Researcher: The target is a signal transduction protein with CBS domains from Pseudomonadota: MSKPAVSELILHRSPIVMRDTATVLEACKIMQKHRIGAIIVVDEEKRPVGIFTGRDAVNRVLAKGLDGRRTLLSAVMTAKPDCVSPDWVTLDALRQMSDCGYRHLPVVKDGKIVGLVSRGDFRLMDQVRLDEETGYWERI

The starting antibody Fv, with its heavy chain (HC) and light chain (LC) each numbered sequentially, is: VH: EVQLVESGGGLVQPGGSLRLSCAASGFSNSVGDYHWVRQAPGKGLEWVASISLQDGNTYYADSVKGRFTISADTSKNTAYLQMNSLRAEDTAVYYCARDGFTGSLEYWGQGTLVTVSS VL: DIQMTQSPSSLSASVGDRVTITCRASQSITSRLAWYQQKPGKAPKLLIYSATSLQSGVPSRFSGSRSGTDFTLTISSLQPEDFATYYCQQYRREPYTFGQGTKVEIK

Backbone model:
Amino acid sequence: MSKPAVSELILHRSPIVMRDTATVLEACKIMQKHRIGAIIVVDEEKRPVGIFTGRDAVNRVLAKGLDGRRTLLSAVMTAKPDCVSPDWVTLDALRQMSDCGYRHLPVVKDGKIVGLVSRGDFRLMDQVRLDEETGYWERI
Amino acid sequence: EVQLVESGGGLVQPGGSLRLSCAASGFSNSVGDYHWVRQAPGKGLEWVASISLQDGNTYYADSVKGRFTISADTSKNTAYLQMNSLRAEDTAVYYCARDGFTGSLEYWGQGTLVTVSS
Amino acid sequence: DIQMTQSPSSLSASVGDRVTITCRASQSITSRLAWYQQKPGKAPKLLIYSATSLQSGVPSRFSGSRSGTDFTLTISSLQPEDFATYYCQQYRREPYTFGQGTKVEIK
């Protein structure tokens, strides 16, 4: 039985990147426009430095009363996020997301971002198998 | 390309002080943490301290709390470890390291030897 | 603090052998586990990050696995350059503790 790899999930899509000096409002507009839940944050040399998600906008910006027009991504992003590689079996990546409560995981190869998976990228069968193992459900 | 160079090691008496430096090149000021990791002769690795460049927070192993202070000067791309009240058990090679995007210690210096002996 | 219990403390093996080193965390660290190789007189070198992900430039004979809080580094076919000391490290939460190390020796 072949074990599908994360590389199959990321084949058709590059993650959207934004500078660490971009504002939360700018990031939220990009996420709304492209119907995505996460942005990869980069520095001035375009090296990845973090991830910023819609959940972060709720928990770290709105819930804290911060002004999204003035709050920089560097202040509220997740630095050093959990990551997977393209060679991971898809079920293992989904297991990682379940363990940590994440909806998004960066995909890294050779220290570089090569993709971004979301929980919705996984096949129904992978999600059913994980539910059988753990009883875990993604929170809305 | 990316380099970390430690300096400031040497021989010091118990109770003395020493300041280690870690000069970094090829790193962004807004990315990663500096870490100090030490290794006593014939022993394993021991994490000592870190400083976050994102928020400036510092963290220490219990074995050095109150005696060591980590700091960073982002304008010089350099981290420091101020070591006070040195003891014989502080004798070790001290490595500077920086984490990468994943949080693991991807970059290491060559180490600098600190010997605490009367 | 999170304790990392690494075993064995040393082992002897021949070129071509399959070598397995284990590391157990005292509490959940998710997949925030790294493996390092260190040769005498040199700085540690990152082999594996995120428990199972191979660092750039590391040969594919190295692999990592995770089962709960138990982590394994495997060298599928030991080469002469693999005789070294290996360390696990958790980076979930400060202090970022290392395992005690495993010395892999020729014999």

Modeller: All the structures and binding effects we discuss are computed predictions, not measurements.

Researcher: The first candidate combines HC D33S and LC S31N. How does it fare?

Modeller: The pair is predicted to be deleterious, so we keep the starting design. There, HC Asp33 in CDR-H1 forms a salt bridge with target Lys80, and LC Ser31 in CDR-L1 hydrogen-bonds to target Gln96. The candidate cannot be placed reliably, leaving its contacts and each mutation's share unknown.

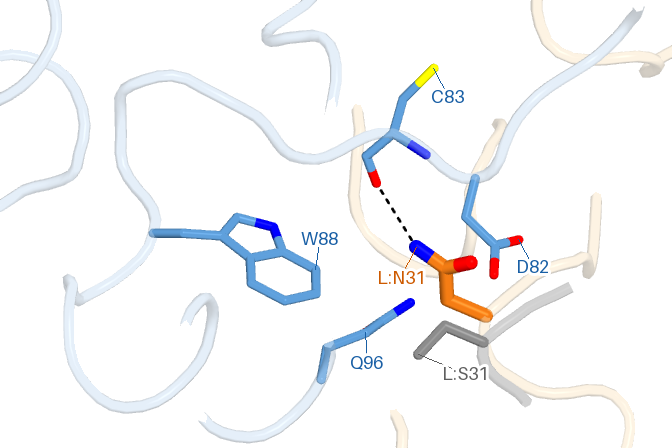
LC S31N, with the old side chain in gray, the new in orange, and target residues including Trp88 and Gln96 in blue. These views use one predicted model apiece and draw its polar contacts as dashes; only those that persist from model to model count as bonds in the text.

Researcher: What about HC D33I alone?

Modeller: It also underperforms in silico and is dropped. Its binding mode is uncertain, but isoleucine can offer target Lys80 neither a salt bridge nor a side-chain hydrogen bond, which may explain the loss.

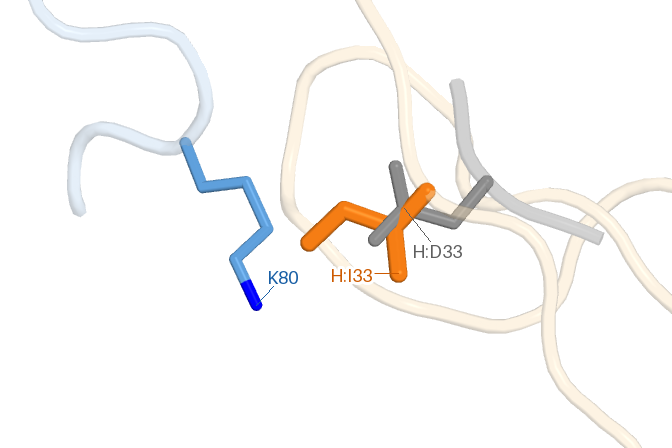
HC D33I beside target Lys80.

Researcher: And LC S31Y?

Modeller: That is a far better predicted binder and becomes the working design. Serine's hydrogen bond to target Gln96 gives way to tyrosine resting against target Trp88. Burying aromatic surface is probably worth more here than a small polar contact that competes with water.

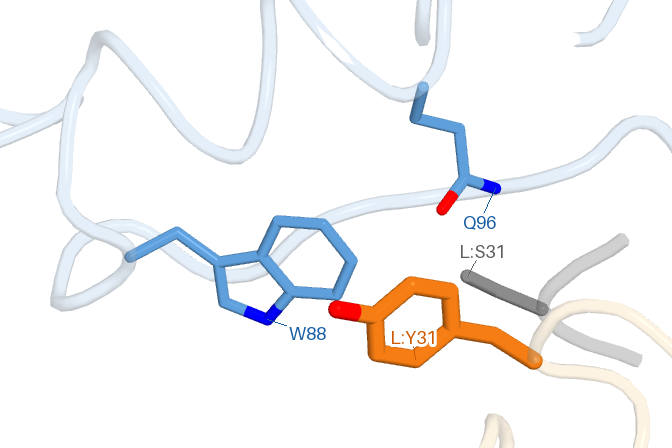
LC S31Y with target Trp88 and Gln96.

Researcher: What happens with HC F101L and LC S53N?

Modeller: They are predicted to be severely damaging, and neither is kept. HC Phe101 in CDR-H3 lies against a largely nonpolar target patch: Pro48, Val49, Gly50, Pro81, Cys83, Pro106, Val108 and Ile113. LC Ser53 in CDR-L2 only grazes target Ser85 and Trp88. No dependable complex emerges. I suspect leucine covers the patch less well, though the mutations aren't separated.

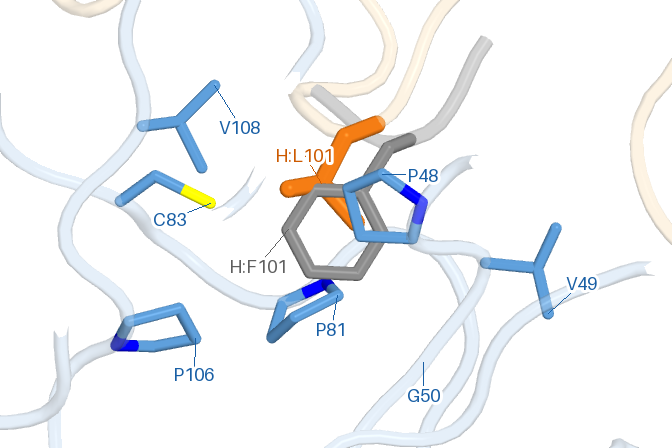
HC F101L among target residues including Pro48, Val49, Pro81 and Pro106.

Researcher: How about HC N57D with LC Y31S?

Modeller: This candidate is a much poorer predicted binder, so the working design stands. HC position 57 in CDR-H2 makes no lasting contact as either residue. LC Ser31 merely brushes target Trp88 and Gln96, giving up tyrosine's packing against the tryptophan. That reversal is the likely cause, since S31Y helps so much alone.

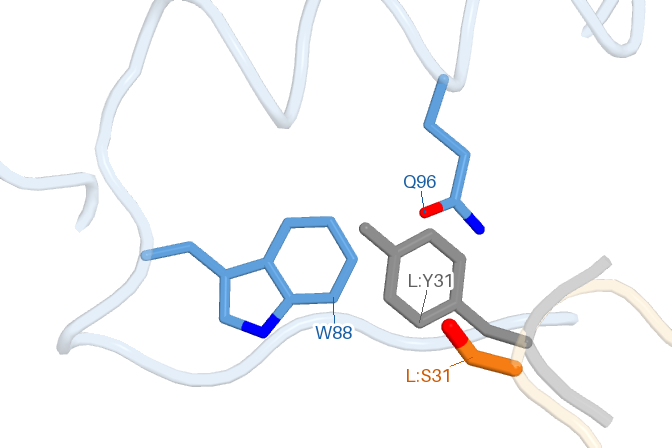
LC Y31S with target Trp88 and Gln96.

Researcher: What does LC T52I do?

Modeller: It is predicted to be beneficial and joins the working design. Threonine in CDR-L2 hardly reaches target Trp88, whereas isoleucine sits against both Trp88 and Asp92. Nearby, LC Thr30 now meets target Asp99 and Cys100, and LC Tyr31 hydrogen-bonds to target Asp92. The larger, nonpolar side chain seems to seat the LC more closely along this helix.

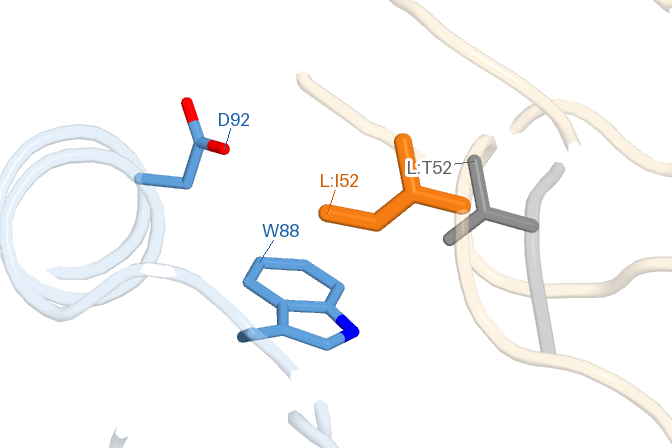
LC T52I with target Trp88 and Asp92.

Researcher: Suppose we make HC D99Q and HC T102W.

Modeller: The result underperforms badly in silico and is set aside. In the working design's CDR-H3, Asp99 lies against target Lys80 and forms a salt bridge with it, while Thr102 skims target Pro81 and Cys83. The candidate has no trustworthy placement. Losing the charge, crowding from tryptophan, or both could be responsible.

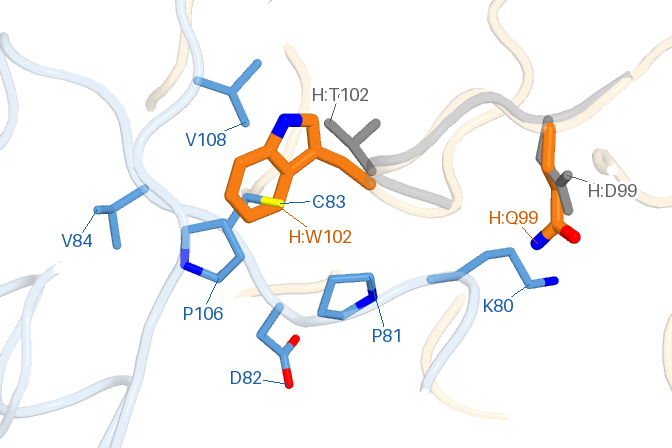
HC T102W and D99Q laid onto the earlier design's pose, with target residues including Lys80, Pro81 and Cys83.

Researcher: And HC Q54R together with LC T30S?

Modeller: That combination is predicted to be advantageous, and both mutations carry forward. In CDR-H2, HC Gln54 hydrogen-bonds to the backbone of target Ser74 and Met77; arginine keeps only the Ser74 bond. LC Ser30 gives up threonine's contact with target Cys100 but stays against target Asp99 and adds a hydrogen bond to it. Meanwhile, HC Ser28 and HC Ser30 lose touch with target Asp43 and Asp20, respectively. These mixed changes don't clearly explain the gain or single out either mutation.

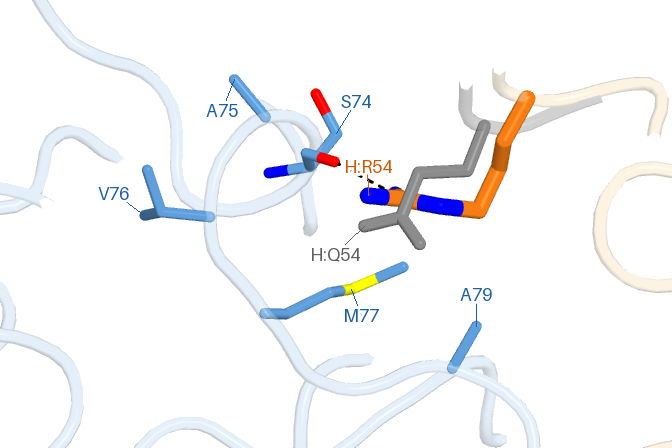
HC Q54R with target residues including Ser74, Ala75 and Met77.

Researcher: What comes of LC I52L and LC S53Y?

Modeller: They make a far poorer predicted binder, and we keep neither. LC Ile52 nestles against target Trp88 and Asp92, and LC Ser53 now hydrogen-bonds to target Ser85 and Trp88. The candidate's position is too uncertain to read contacts from. Different branching at 52 or a bulky ring at 53 might spoil a close fit.

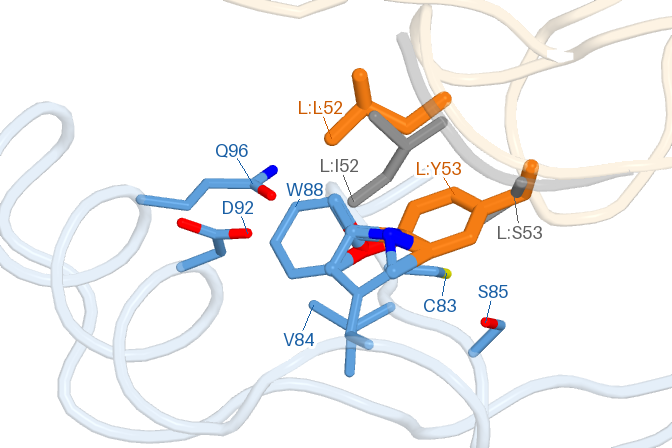
LC S53Y and I52L with target residues including Ser85, Trp88 and Asp92.

Researcher: How do HC G32F and HC D33S fare together?

Modeller: They outperform the working design in silico and are both adopted. HC Gly32 has no consistent contact, but phenylalanine leans on target Val49 and Lys80, whose long side chain offers nonpolar surface. HC Ser33 replaces the salt bridge to Lys80 with a hydrogen bond. HC Val31 also gains contact with target Met77, and HC Arg54 adds hydrogen bonds to the backbone of target Ala75 and Met77.

D33S also appears in the first candidate, so its effect may depend on its surroundings, or other mutations may mask it. The added ring is a plausible source of the gain, but it isn't tested alone.

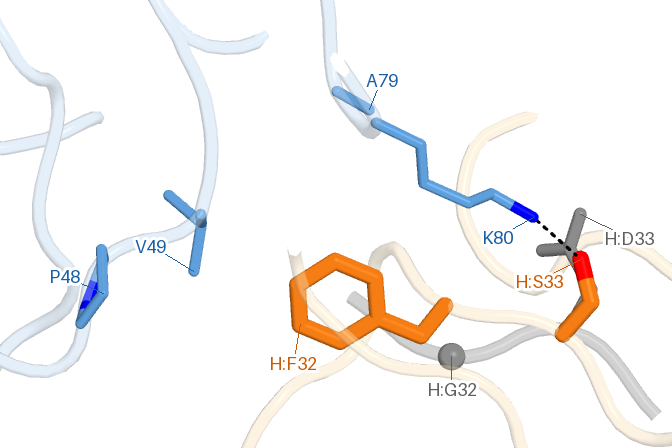
HC G32F and D33S with target Pro48, Val49, Ala79 and Lys80.

Researcher: What about HC F32W with LC Y31N?

Modeller: These are predicted to be strongly deleterious and are discarded. HC Trp32 keeps the contact with target Val49 but loses Lys80, and HC Arg54 lets go of target Ala75 and Met77. LC Tyr31 lies along target Trp88, Asp92, Arg95 and Gln96, hydrogen-bonding to Asp92, including its backbone. Asparagine retains only Trp88 and Gln96, with a hydrogen bond to the latter. Both chains lose contacts, so either mutation could contribute.

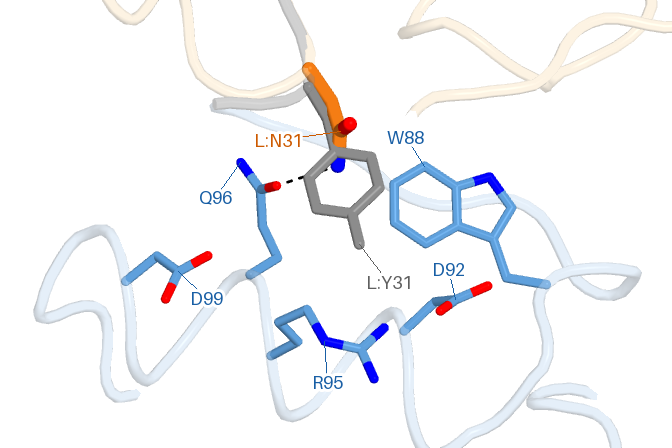
LC Y31N with target residues including Trp88, Asp92, Arg95 and Gln96.

Researcher: And LC R32K?

Modeller: It is a poorer predicted binder, so arginine stays in CDR-L1. Lysine preserves the salt bridge to target Asp82, but loses the packing against it and the hydrogen bond to target Lys80's backbone. LC Ser50 also loses its bond to target Cys83's backbone. Charge alone seems insufficient: arginine's flat guanidinium group can engage several partners at once.

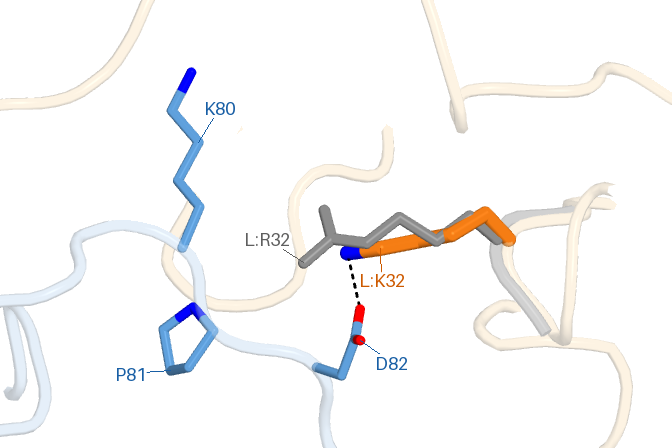
LC R32K with target Lys80, Pro81 and Asp82.

Researcher: What is the effect of HC F101V plus LC I52M?

Modeller: The pair is predicted to be very damaging and goes no further. HC Val101 reaches only Pro48 of the target patch that phenylalanine covers, while LC Met52 keeps isoleucine's contacts with target Trp88 and Asp92. HC Gly26 and HC Thr102 pick up target Arg47 and Cys83, respectively, but HC Arg54 loses contacts and LC Ser30 loses its hydrogen bond to target Asp99. The uncovered patch is the likeliest cause, though it isn't isolated.

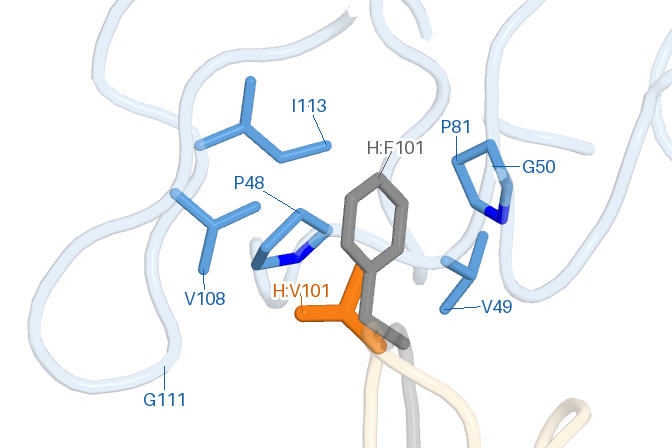
HC F101V with target residues including Pro48, Val49, Pro81 and Ile113.

Researcher: How about HC V31T and HC G103H?

Modeller: This candidate underperforms in silico, leaving the working design unchanged. HC Val31 presses against target Val49 and Met77, whereas the more polar threonine only grazes that area. HC His103 in CDR-H3 makes fuller contact with target Lys80 than glycine does. HC Arg54 trades contacts with target Ala75 and Met77 for Ala79, and LC Arg32 switches a hydrogen bond from target Lys80 to target Tyr102. Weaker nonpolar packing or displacement by histidine could each explain the loss.

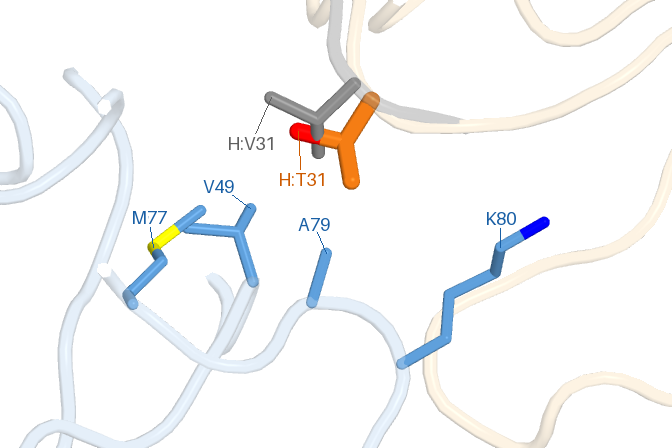
HC V31T with target Val49, Met77, Ala79 and Lys80.

Researcher: And HC F27Y with HC D99T?

Modeller: Together they are predicted to be deleterious and are not retained. In CDR-H1, HC Tyr27 rests against target Arg47, which phenylalanine scarcely meets. HC Thr99 still touches target Lys80 but cannot form the salt bridge. That loss probably outweighs the new contact, although neither mutation is tested separately.

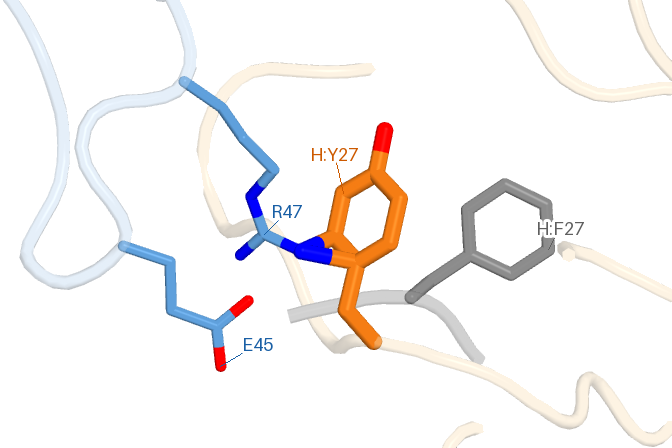
HC F27Y with target Glu45 and Arg47.

Researcher: Which design is best overall?

Modeller: The one carrying HC G32F, D33S and Q54R with LC T30S, S31Y and T52I. It is a far better predicted binder than the start, and its interface is modelled with confidence: VH: EVQLVESGGGLVQPGGSLRLSCAASGFSNSVFSYHWVRQAPGKGLEWVASISLRDGNTYYADSVKGRFTISADTSKNTAYLQMNSLRAEDTAVYYCARDGFTGSLEYWGQGTLVTVSS VL: DIQMTQSPSSLSASVGDRVTITCRASQSISYRLAWYQQKPGKAPKLLIYSAISLQSGVPSRFSGSRSGTDFTLTISSLQPEDFATYYCQQYRREPYTFGQGTKVEIK

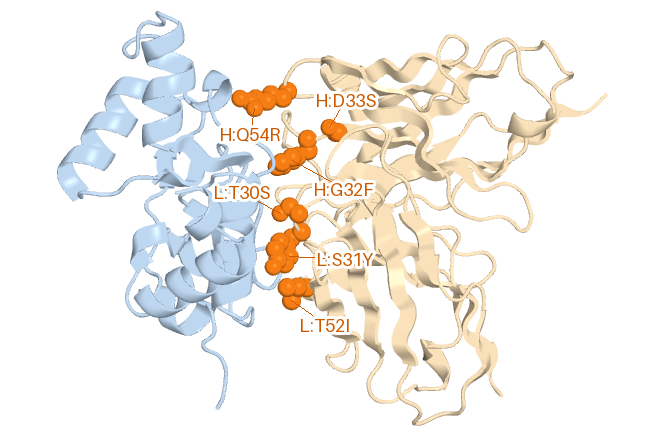
The whole final complex, with the target pale blue, the binder pale orange, and side chains differing from the start as orange spheres.

Researcher: So what does this target want from a binder?

Modeller: The predictions favor nonpolar cover over two regions. Around target Trp88 and Asp92, the best-supported choices are tyrosine at LC 31 and isoleucine at LC 52, each beneficial alone. Around target Val49, they favor the broad ring of HC Phe101, flanked by HC Val31 and Phe32.

Polar partners complete the interface. Target Lys80 takes an acid at HC 99 and a hydrogen-bonding residue at HC 33, while target Asp82 prefers arginine at LC 32. HC Arg54 bonds to the backbone near target Met77, LC Ser53 to target Ser85 and Trp88, and LC Ser30 and framework LC Arg66 engage target Asp99.

The predictions argue against isoleucine at HC 33, lysine at LC 32 and small polar residues at LC 31. More tentatively, since these mutations come only in pairs, they disfavor shrinking HC Phe101, neutralizing HC Asp99 and adding bulk at HC 102, HC 103 or LC 53.